Target: DUF971 domain-containing protein, from Gammaproteobacteria.

Target sequence: MAANGASIHISSHTGNESVITAAELREAAMDAGSKRERIDKGFIEVSENIRITEINRVGSTGVNIHFSDGHRRAIYPYAYLSNLASLSDK

Starting binder, a nanobody (VHH), with both chains numbered sequentially from 1: QVQLQESGGGLVQAGGSLRLSCAASGTTVSGALAGWYRQAPGKEREFVATISRLGITNYADSVKGRFTISRDNAKNTVYLQMNSLKPEDTAVYYCAVASRRYNRLSYWGQGTQVTVSS

All structures and outcomes below were computed by a structure prediction model, and none has been tested at the bench.

## Mutant 1: Thr50→Glu

The mutation Thr50→Glu, in CDR2 of the binder, was predicted to be damaging. It replaced a small, neutral, polar side chain with a longer, negatively charged one. Neither the starting design nor the mutant was placed reliably on the target, so there were no trustworthy contacts to compare, and the models gave no reason for the lower rank. The starting design remained the reference, with Thr50 in place.

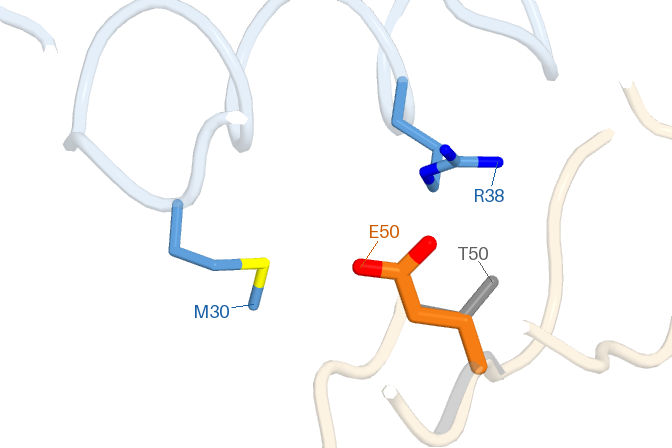
Close-up of Thr50→Glu with the old binder laid onto the new pose, showing the old side chain in gray, the new one in orange and target residues Met30 and Arg38 in blue. Only one of the repeated predictions is pictured each time, with dashes for its possible hydrogen bonds; the text goes by what most predictions agree on, which may be fewer bonds.

## Mutant 2: Ser52→Met

The mutation Ser52→Met, also in CDR2, was predicted to be advantageous. In the reference, Ser52 had no dependable position against the target. In the mutant, Met52 was modelled against Glu27 and Arg38, two charged residues in target helices. A plausible reason is size: the long, flexible methionine can cover more surface than the short serine. This mutant became the reference, and Met52 was carried forward.

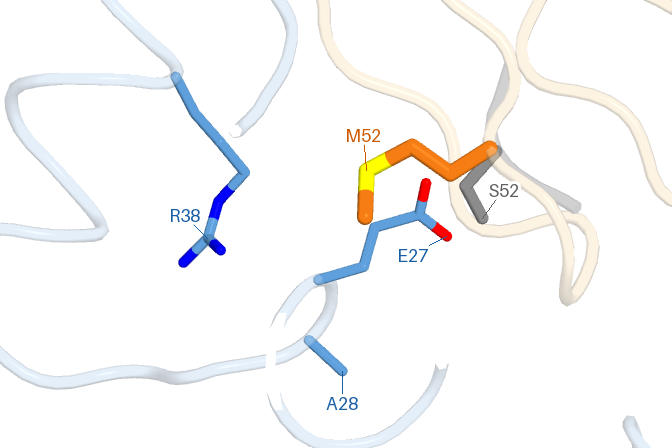
Close-up of Ser52→Met near target residues Glu27, Ala28 and Arg38.

## Mutant 3: Ile56→Leu/Thr57→Pro

The paired mutations Ile56→Leu/Thr57→Pro, at neighbouring CDR2 positions, were predicted to stabilize the complex. Ile56 had made only slight contact with the target's Ala28, Tyr80 and Leu84, whereas Leu56 settled against Leu87. Residue 57 had no lasting contact with the target either as threonine or as proline.

Nearby, the binder's Met52 gained contact with Ala28, and Arg53 gained contact with Glu24 but gave up its salt bridge with Glu27. The firmer meeting of two leucines may have helped, but this mutant could not separate the two mutations. Both were carried into the new reference.

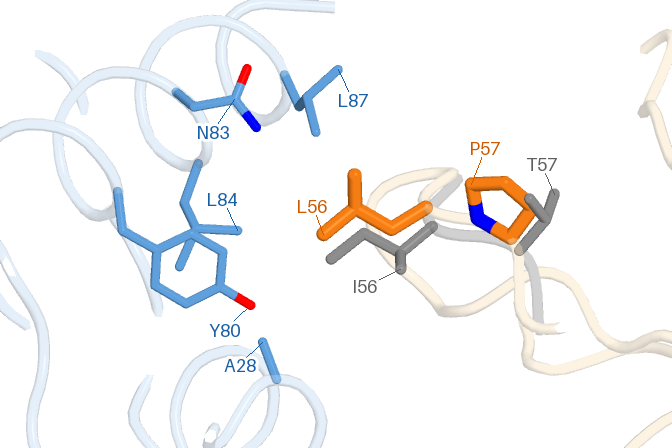
Close-up of Ile56→Leu/Thr57→Pro near target residues Ala28, Tyr80, Asn83, Leu84 and Leu87.

## Mutant 4: Arg104→Glu

With Arg104→Glu, in CDR3, the mutant ranked lower than the reference. Arg104 had lain against the target's Glu45, a loop residue, and formed a salt bridge with it. Glu104 instead brought a second negative charge close to Glu45. Swapping attraction for repulsion probably accounts for the modelled loss. Arg104 was kept and the reference was unchanged.

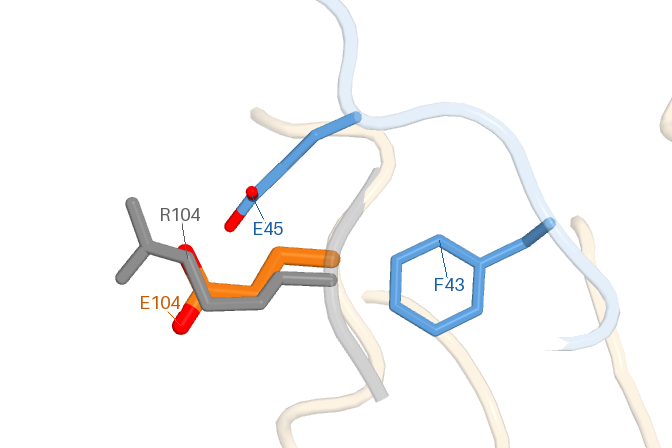
Close-up of Arg104→Glu near target residues Phe43 and Glu45.

## Mutant 5: Met52→Arg

The mutation Met52→Arg, at the CDR2 position changed earlier from serine, was predicted to be strongly damaging. Met52 had rested against the target's Glu27 and Ala28. Arg52 could not be placed with confidence, so its contacts cannot be described. Glu27 might seem to invite a positive charge, but the target's Arg38 is also in this area, and repulsion from it may have outweighed any such gain. The reference kept Met52.

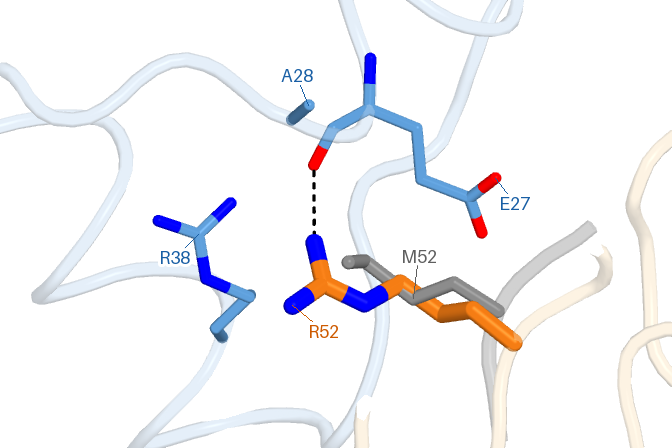
Close-up of Met52→Arg near target residues Glu27, Ala28 and Arg38.

## Mutant 6: Arg100→Lys/Asn103→Gln

The paired CDR3 mutations Arg100→Lys/Asn103→Gln were predicted to destabilize the complex. Arg100 had only grazed the target's Glu48, and Lys100 made no lasting contact.

More changed at position 103. The side chain of Asn103 had hydrogen-bonded to Glu27 and to the backbone of Ile44, while also touching Val46. Gln103 kept only the Val46 contact. A backbone-to-backbone hydrogen bond between the binder's Arg101 and the target's Glu48 was lost too. Glutamine has the same amide group on a longer side chain, which may not have fitted the same bonds, though the two mutations were not tested apart here. Neither was carried forward.

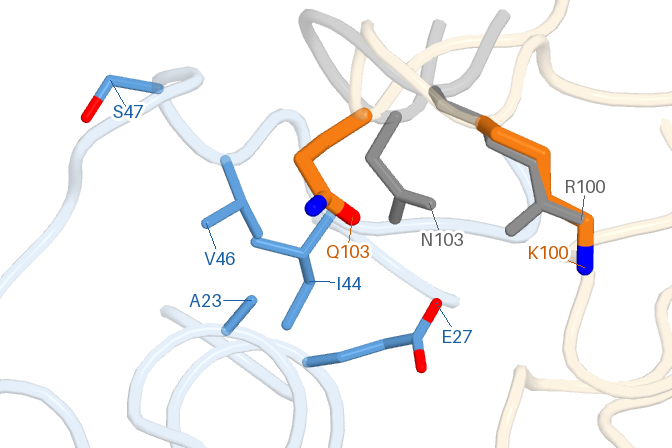
Close-up of Arg100→Lys/Asn103→Gln near target residues Ala23, Glu27, Ile44, Val46 and Ser47.

## Mutant 7: Leu56→Phe

For Leu56→Phe, in CDR2, the modelled interaction became much weaker. Leu56 had rested against the target's Leu87, and Phe56 had no lasting contact in its place. Met52 also lost its contact with Ala28. The backbone of Arg101 gained a hydrogen bond to Glu48, which evidently did not compensate. The bulkier aromatic ring was probably a poor fit for the space leucine had occupied. The reference stayed as it was, with Leu56.

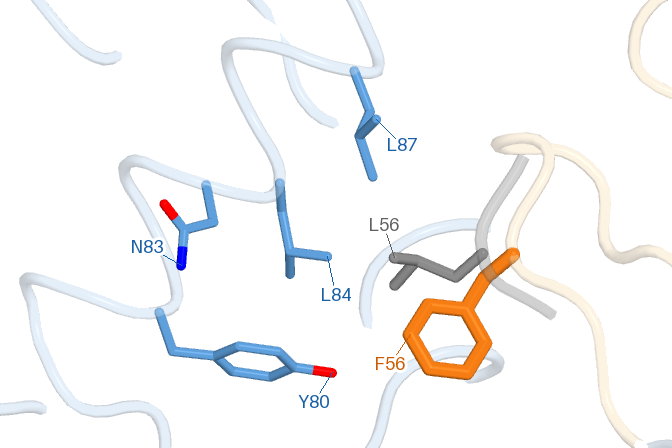
Close-up of Leu56→Phe near target residues Tyr80, Asn83, Leu84 and Leu87.

## Mutant 8: Leu105→Lys

A large drop in rank was predicted for Leu105→Lys, near the end of CDR3. Leu105 had packed against the target's Phe43, an aromatic loop residue. Once lysine was introduced, the model no longer gave a reliable placement. A charged side chain is a poor substitute for a greasy one beside phenylalanine, which may explain the loss. Leu105 was retained.

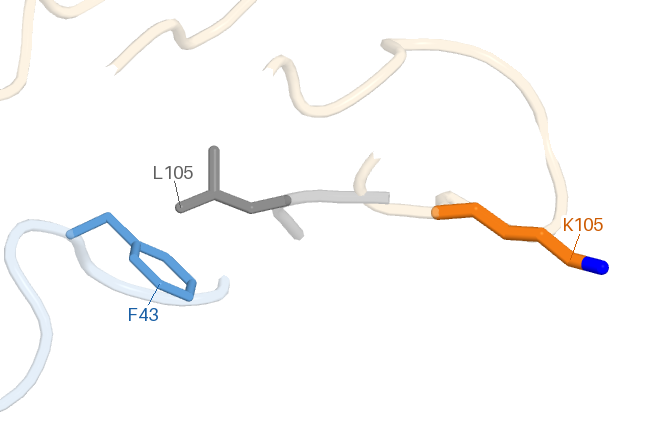
Close-up of Leu105→Lys, with the mutant laid onto the pose of the reference, near target residue Phe43.

## Mutant 9: Tyr102→Asp

The mutation Tyr102→Asp, in the middle of CDR3, was predicted to be highly advantageous. Tyr102 had made a backbone-to-backbone hydrogen bond with the target's Val46, and Asp102 preserved it. The new side chain, however, placed a negative charge close to Glu45, which would normally be unfavourable. Elsewhere, the binder's Asn58 gained contact with Arg38. The contacts therefore do not explain so large an improvement. Asp102 was carried into the new reference.

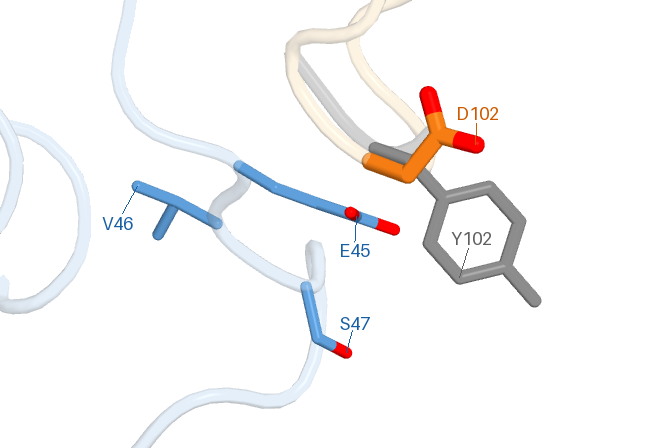
Close-up of Tyr102→Asp near target residues Glu45, Val46 and Ser47.

## Mutant 10: Asp102→Ile

The mutation Asp102→Ile, in CDR3, was predicted to be strongly damaging. Asp102 had sat near Glu45, despite their matching charges, and bonded backbone to backbone with Val46. Ile102 rested against Glu45 and lost that bond, although the neighbouring Asn103 formed one with Val46 instead. On paper, this removed a charge clash and kept a link to Val46, so the contacts alone do not account for the size of the loss. The reference kept Asp102.

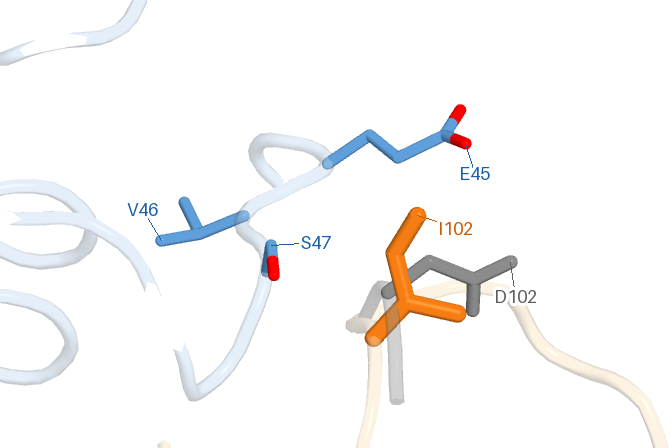
Close-up of Asp102→Ile near target residues Glu45, Val46 and Ser47.

## Mutant 11: Arg53→Asn

Arg53→Asn, in CDR2, ranked far lower than the reference. Arg53 had lain against Glu24 and Glu27, two acidic residues in a target helix, and its backbone had hydrogen-bonded to Glu27. Asn53 had no reliable placement. Asparagine is shorter and uncharged, so it probably could not replace arginine's attraction to the two glutamates. Arg53 was retained.

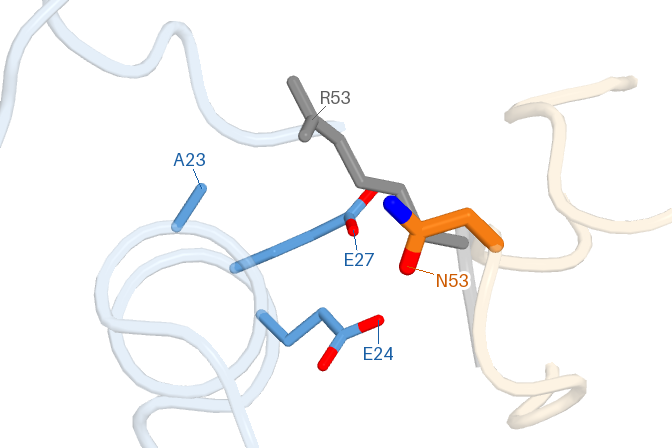
Close-up of Arg53→Asn near target residues Ala23, Glu24 and Glu27.

## Mutant 12: Leu54→Tyr/Arg100→Lys

Together, Leu54→Tyr in CDR2 and Arg100→Lys in CDR3 were predicted to destabilize the complex severely. Leu54 had been well surrounded, touching the target's Glu24, Leu84, Leu87 and Ser88, while Arg100 had made only a slight contact with Glu48. Neither new side chain was placed with confidence. Tyrosine's greater bulk may have been hard to accommodate among those neighbours, but this pair could not show which mutation did the harm. Both were dropped.

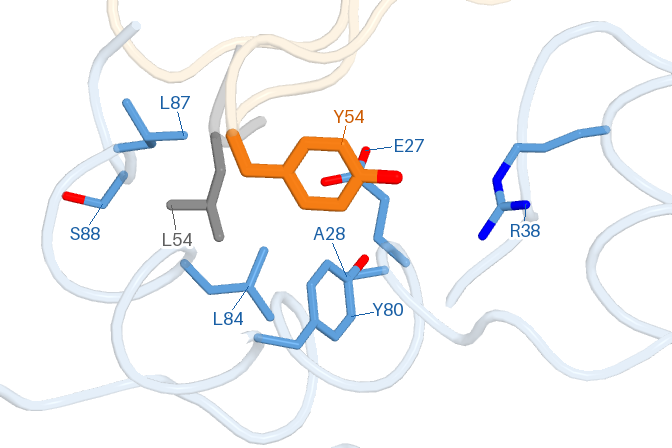
Close-up of the Leu54→Tyr part of the mutant near target residues Glu27, Ala28, Arg38, Tyr80, Leu84, Leu87 and Ser88.

## Mutant 13: Asp102→Thr

The mutation Asp102→Thr, in CDR3, was predicted to be highly damaging. Thr102 kept the backbone-to-backbone hydrogen bond with Val46 and gained contact with Glu48, while removing the negative charge near Glu45. Around it, Arg101 lost its backbone-to-backbone bond with Glu48, and Asn103 lost contact with Glu45. These neighbouring losses may have contributed, but why aspartate was preferred remained unclear. It stayed in the reference.

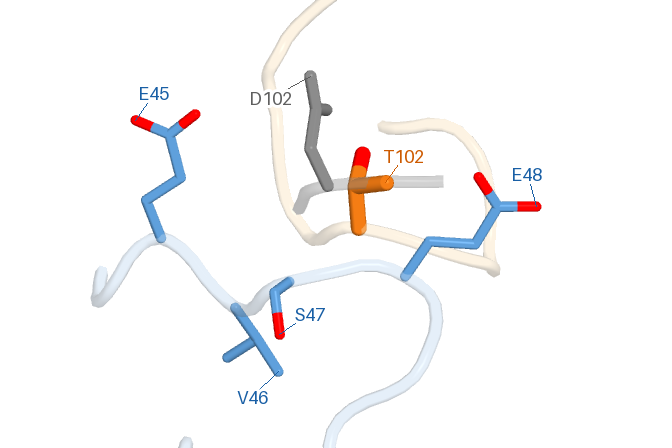
Close-up of Asp102→Thr near target residues Glu45, Val46, Ser47 and Glu48.

## Mutant 14: Asn103→His

With Asn103→His, in CDR3, the modelled interaction weakened greatly. The side chain of Asn103 had hydrogen-bonded to Glu27 and to the backbone of Ile44, and had touched Glu45 and Val46. His103 retained only the contact with Val46, and the adjacent Asp102 lost its backbone-to-backbone bond with the same residue. The bulkier ring probably could not reproduce asparagine's compact set of hydrogen bonds. The reference was unchanged.

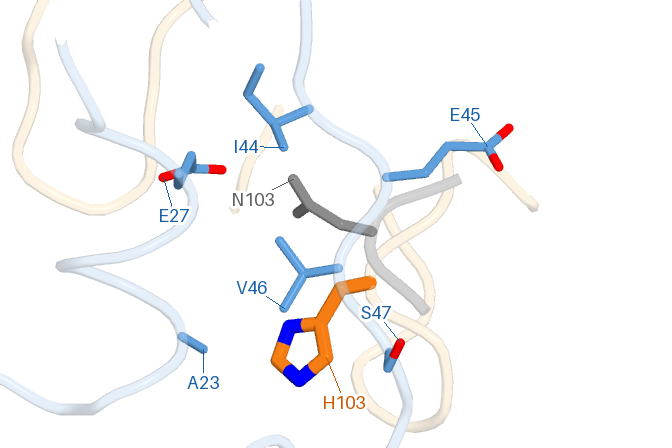
Close-up of Asn103→His near target residues Ala23, Glu27, Ile44, Glu45, Val46 and Ser47.

## Mutant 15: Leu54→Ala

Leu54→Ala, in CDR2, was predicted to be damaging. Leu54 had touched Glu24, Leu84, Leu87 and Ser88. Ala54 kept only Glu24 from that set, though it added a backbone-to-backbone hydrogen bond with Ser88. Leu56 gained contacts with Tyr80 and Leu84, while Arg53 lost Glu24. The small alanine probably left too little apolar surface against the target's leucines, a loss the new contacts did not offset. Leu54 was kept.

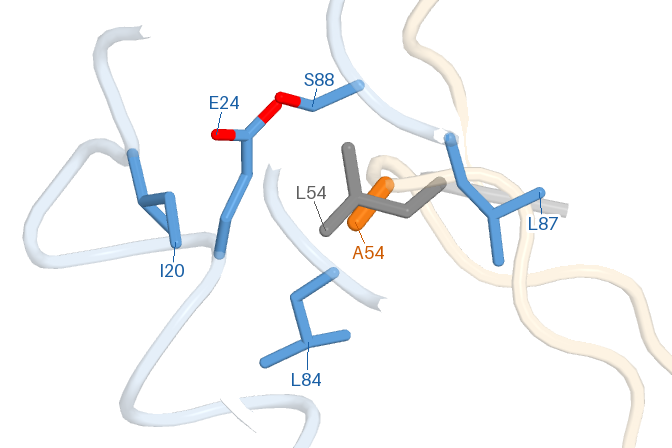
Close-up of Leu54→Ala near target residues Ile20, Glu24, Leu84, Leu87 and Ser88.

## Mutant 16: Leu56→Phe

Leu56→Phe, now tested in the reference carrying Asp102, was predicted to be strongly damaging. This time Phe56 did keep the contact with Leu87. The losses lay in CDR3, where Asp102 gave up its backbone-to-backbone bond with Val46, and Asn103 and Arg104 both lost contact with Glu45. The larger ring may have disturbed how the whole binder settled, even though its own contact survived. Leu56 was retained.

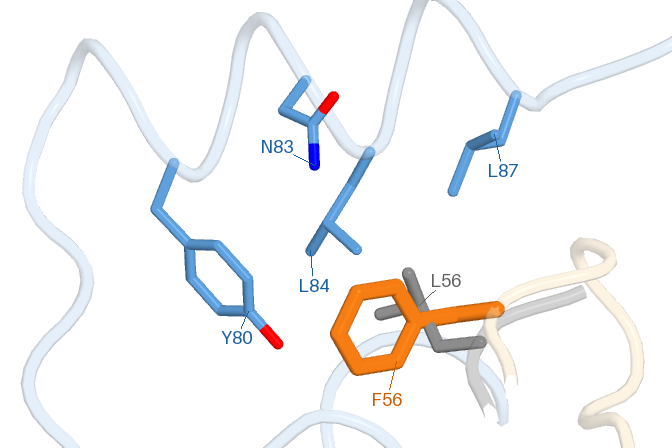
Close-up of Leu56→Phe, in the reference carrying Asp102, near target residues Tyr80, Asn83, Leu84 and Leu87.

## Mutant 17: Leu56→Ile

The mutation Leu56→Ile, in CDR2, was predicted to destabilize the complex. Ile56 still touched Leu87, and the one recorded loss was contact between the binder's Arg101 and Glu48. Isoleucine is as greasy as leucine but differently branched, so shape may matter here. Because Pro57 was still present, the result also suggests that leucine itself contributed in this background. The reference kept Leu56.

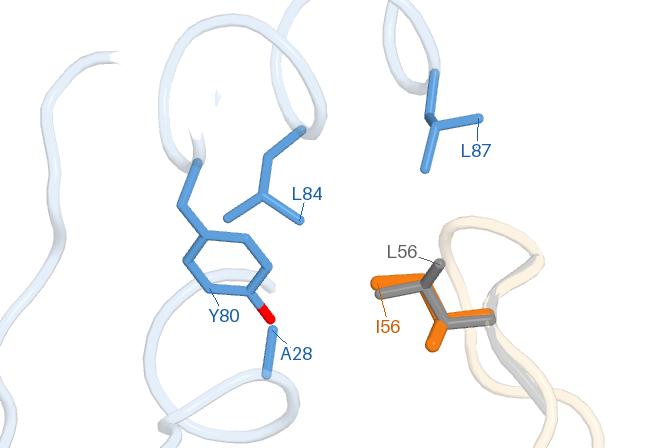
Close-up of Leu56→Ile near target residues Ala28, Tyr80, Leu84 and Leu87.

## Mutant 18: Leu54→Tyr

On its own, Leu54→Tyr, in CDR2, was predicted to be highly damaging. The contacts of Leu54 with Glu24, Leu84, Leu87 and Ser88 gave way to a model without a reliable placement. Tyrosine alone was therefore enough for a large loss, without Lys100. Its bulk and polar hydroxyl probably suited this largely greasy site poorly. Leu54 remained.

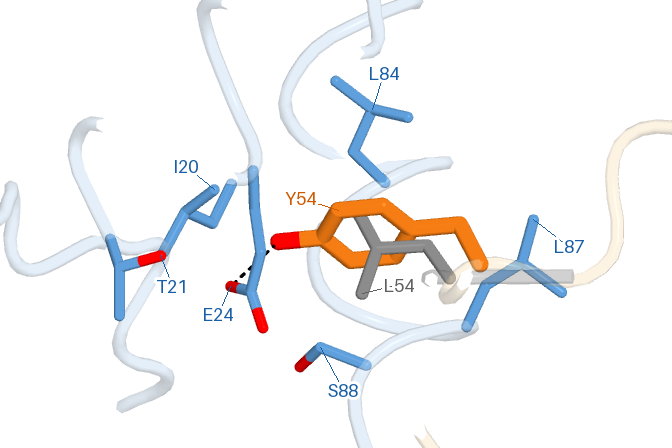
Close-up of Leu54→Tyr near target residues Ile20, Thr21, Glu24, Leu84, Leu87 and Ser88.

## Mutant 19: Arg104→His

The mutation Arg104→His, in CDR3, ranked far below the reference. Arg104 had formed a salt bridge with Glu45 and lain against it. His104 made only a faint contact, and Asn103 lost its own contact with Glu45. Histidine is shorter and usually carries little positive charge at neutral pH, which probably weakened the attraction. Arg104 was kept.

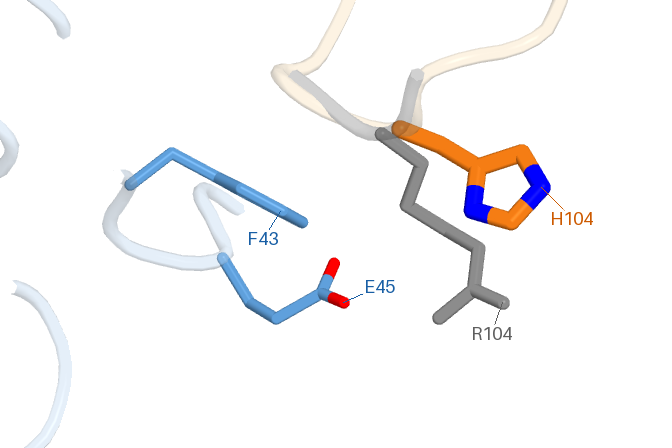
Close-up of Arg104→His near target residues Phe43 and Glu45.

## Best design

The best-ranked design carried Ser52→Met, Ile56→Leu, Thr57→Pro and Tyr102→Asp. It was predicted to be far better than the starting design, with a confidently modelled interface.

Best design sequence: QVQLQESGGGLVQAGGSLRLSCAASGTTVSGALAGWYRQAPGKEREFVATIMRLGLPNYADSVKGRFTISRDNAKNTVYLQMNSLKPEDTAVYYCAVASRRDNRLSYWGQGTQVTVSS

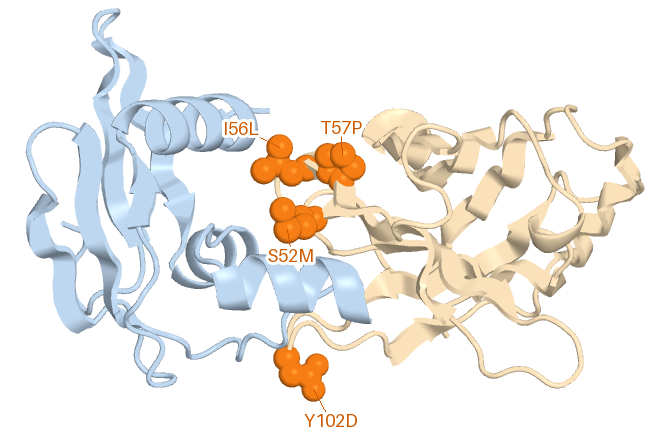
The whole complex of the best design, with the target in pale blue, the binder in pale orange and the side chains that differ from the start shown as orange spheres.

## What this target wants from a binder

The predictions favor a CDR2 loop that combines greasy side chains with one positive charge. Position 54 needs a leucine-sized apolar residue against Leu84 and Leu87: alanine appeared too small and tyrosine unsuitable. Position 56 also favors leucine, which meets Leu87, over isoleucine and especially phenylalanine. Position 52 favors methionine, near Glu27 and Ala28, over serine or arginine. Position 53 favors arginine beside Glu24 and Glu27. At position 50, glutamate is best avoided. The benefit of proline at 57 was never isolated.

In CDR3, position 104 needs a firm positive charge to pair with Glu45, and position 105 an apolar side chain against Phe43. Position 103 favors asparagine, with its hydrogen bonds to Glu27 and the backbone of Ile44. Histidine was predicted to be much worse there, and glutamine looked unfavourable, though it was tested only alongside Lys100. Aspartate at 102 ranked well above tyrosine, isoleucine and threonine, but its contacts do not show why, so that preference is best treated as an observation rather than a rule. Arg100 made little contact, and lysine there was never tested alone.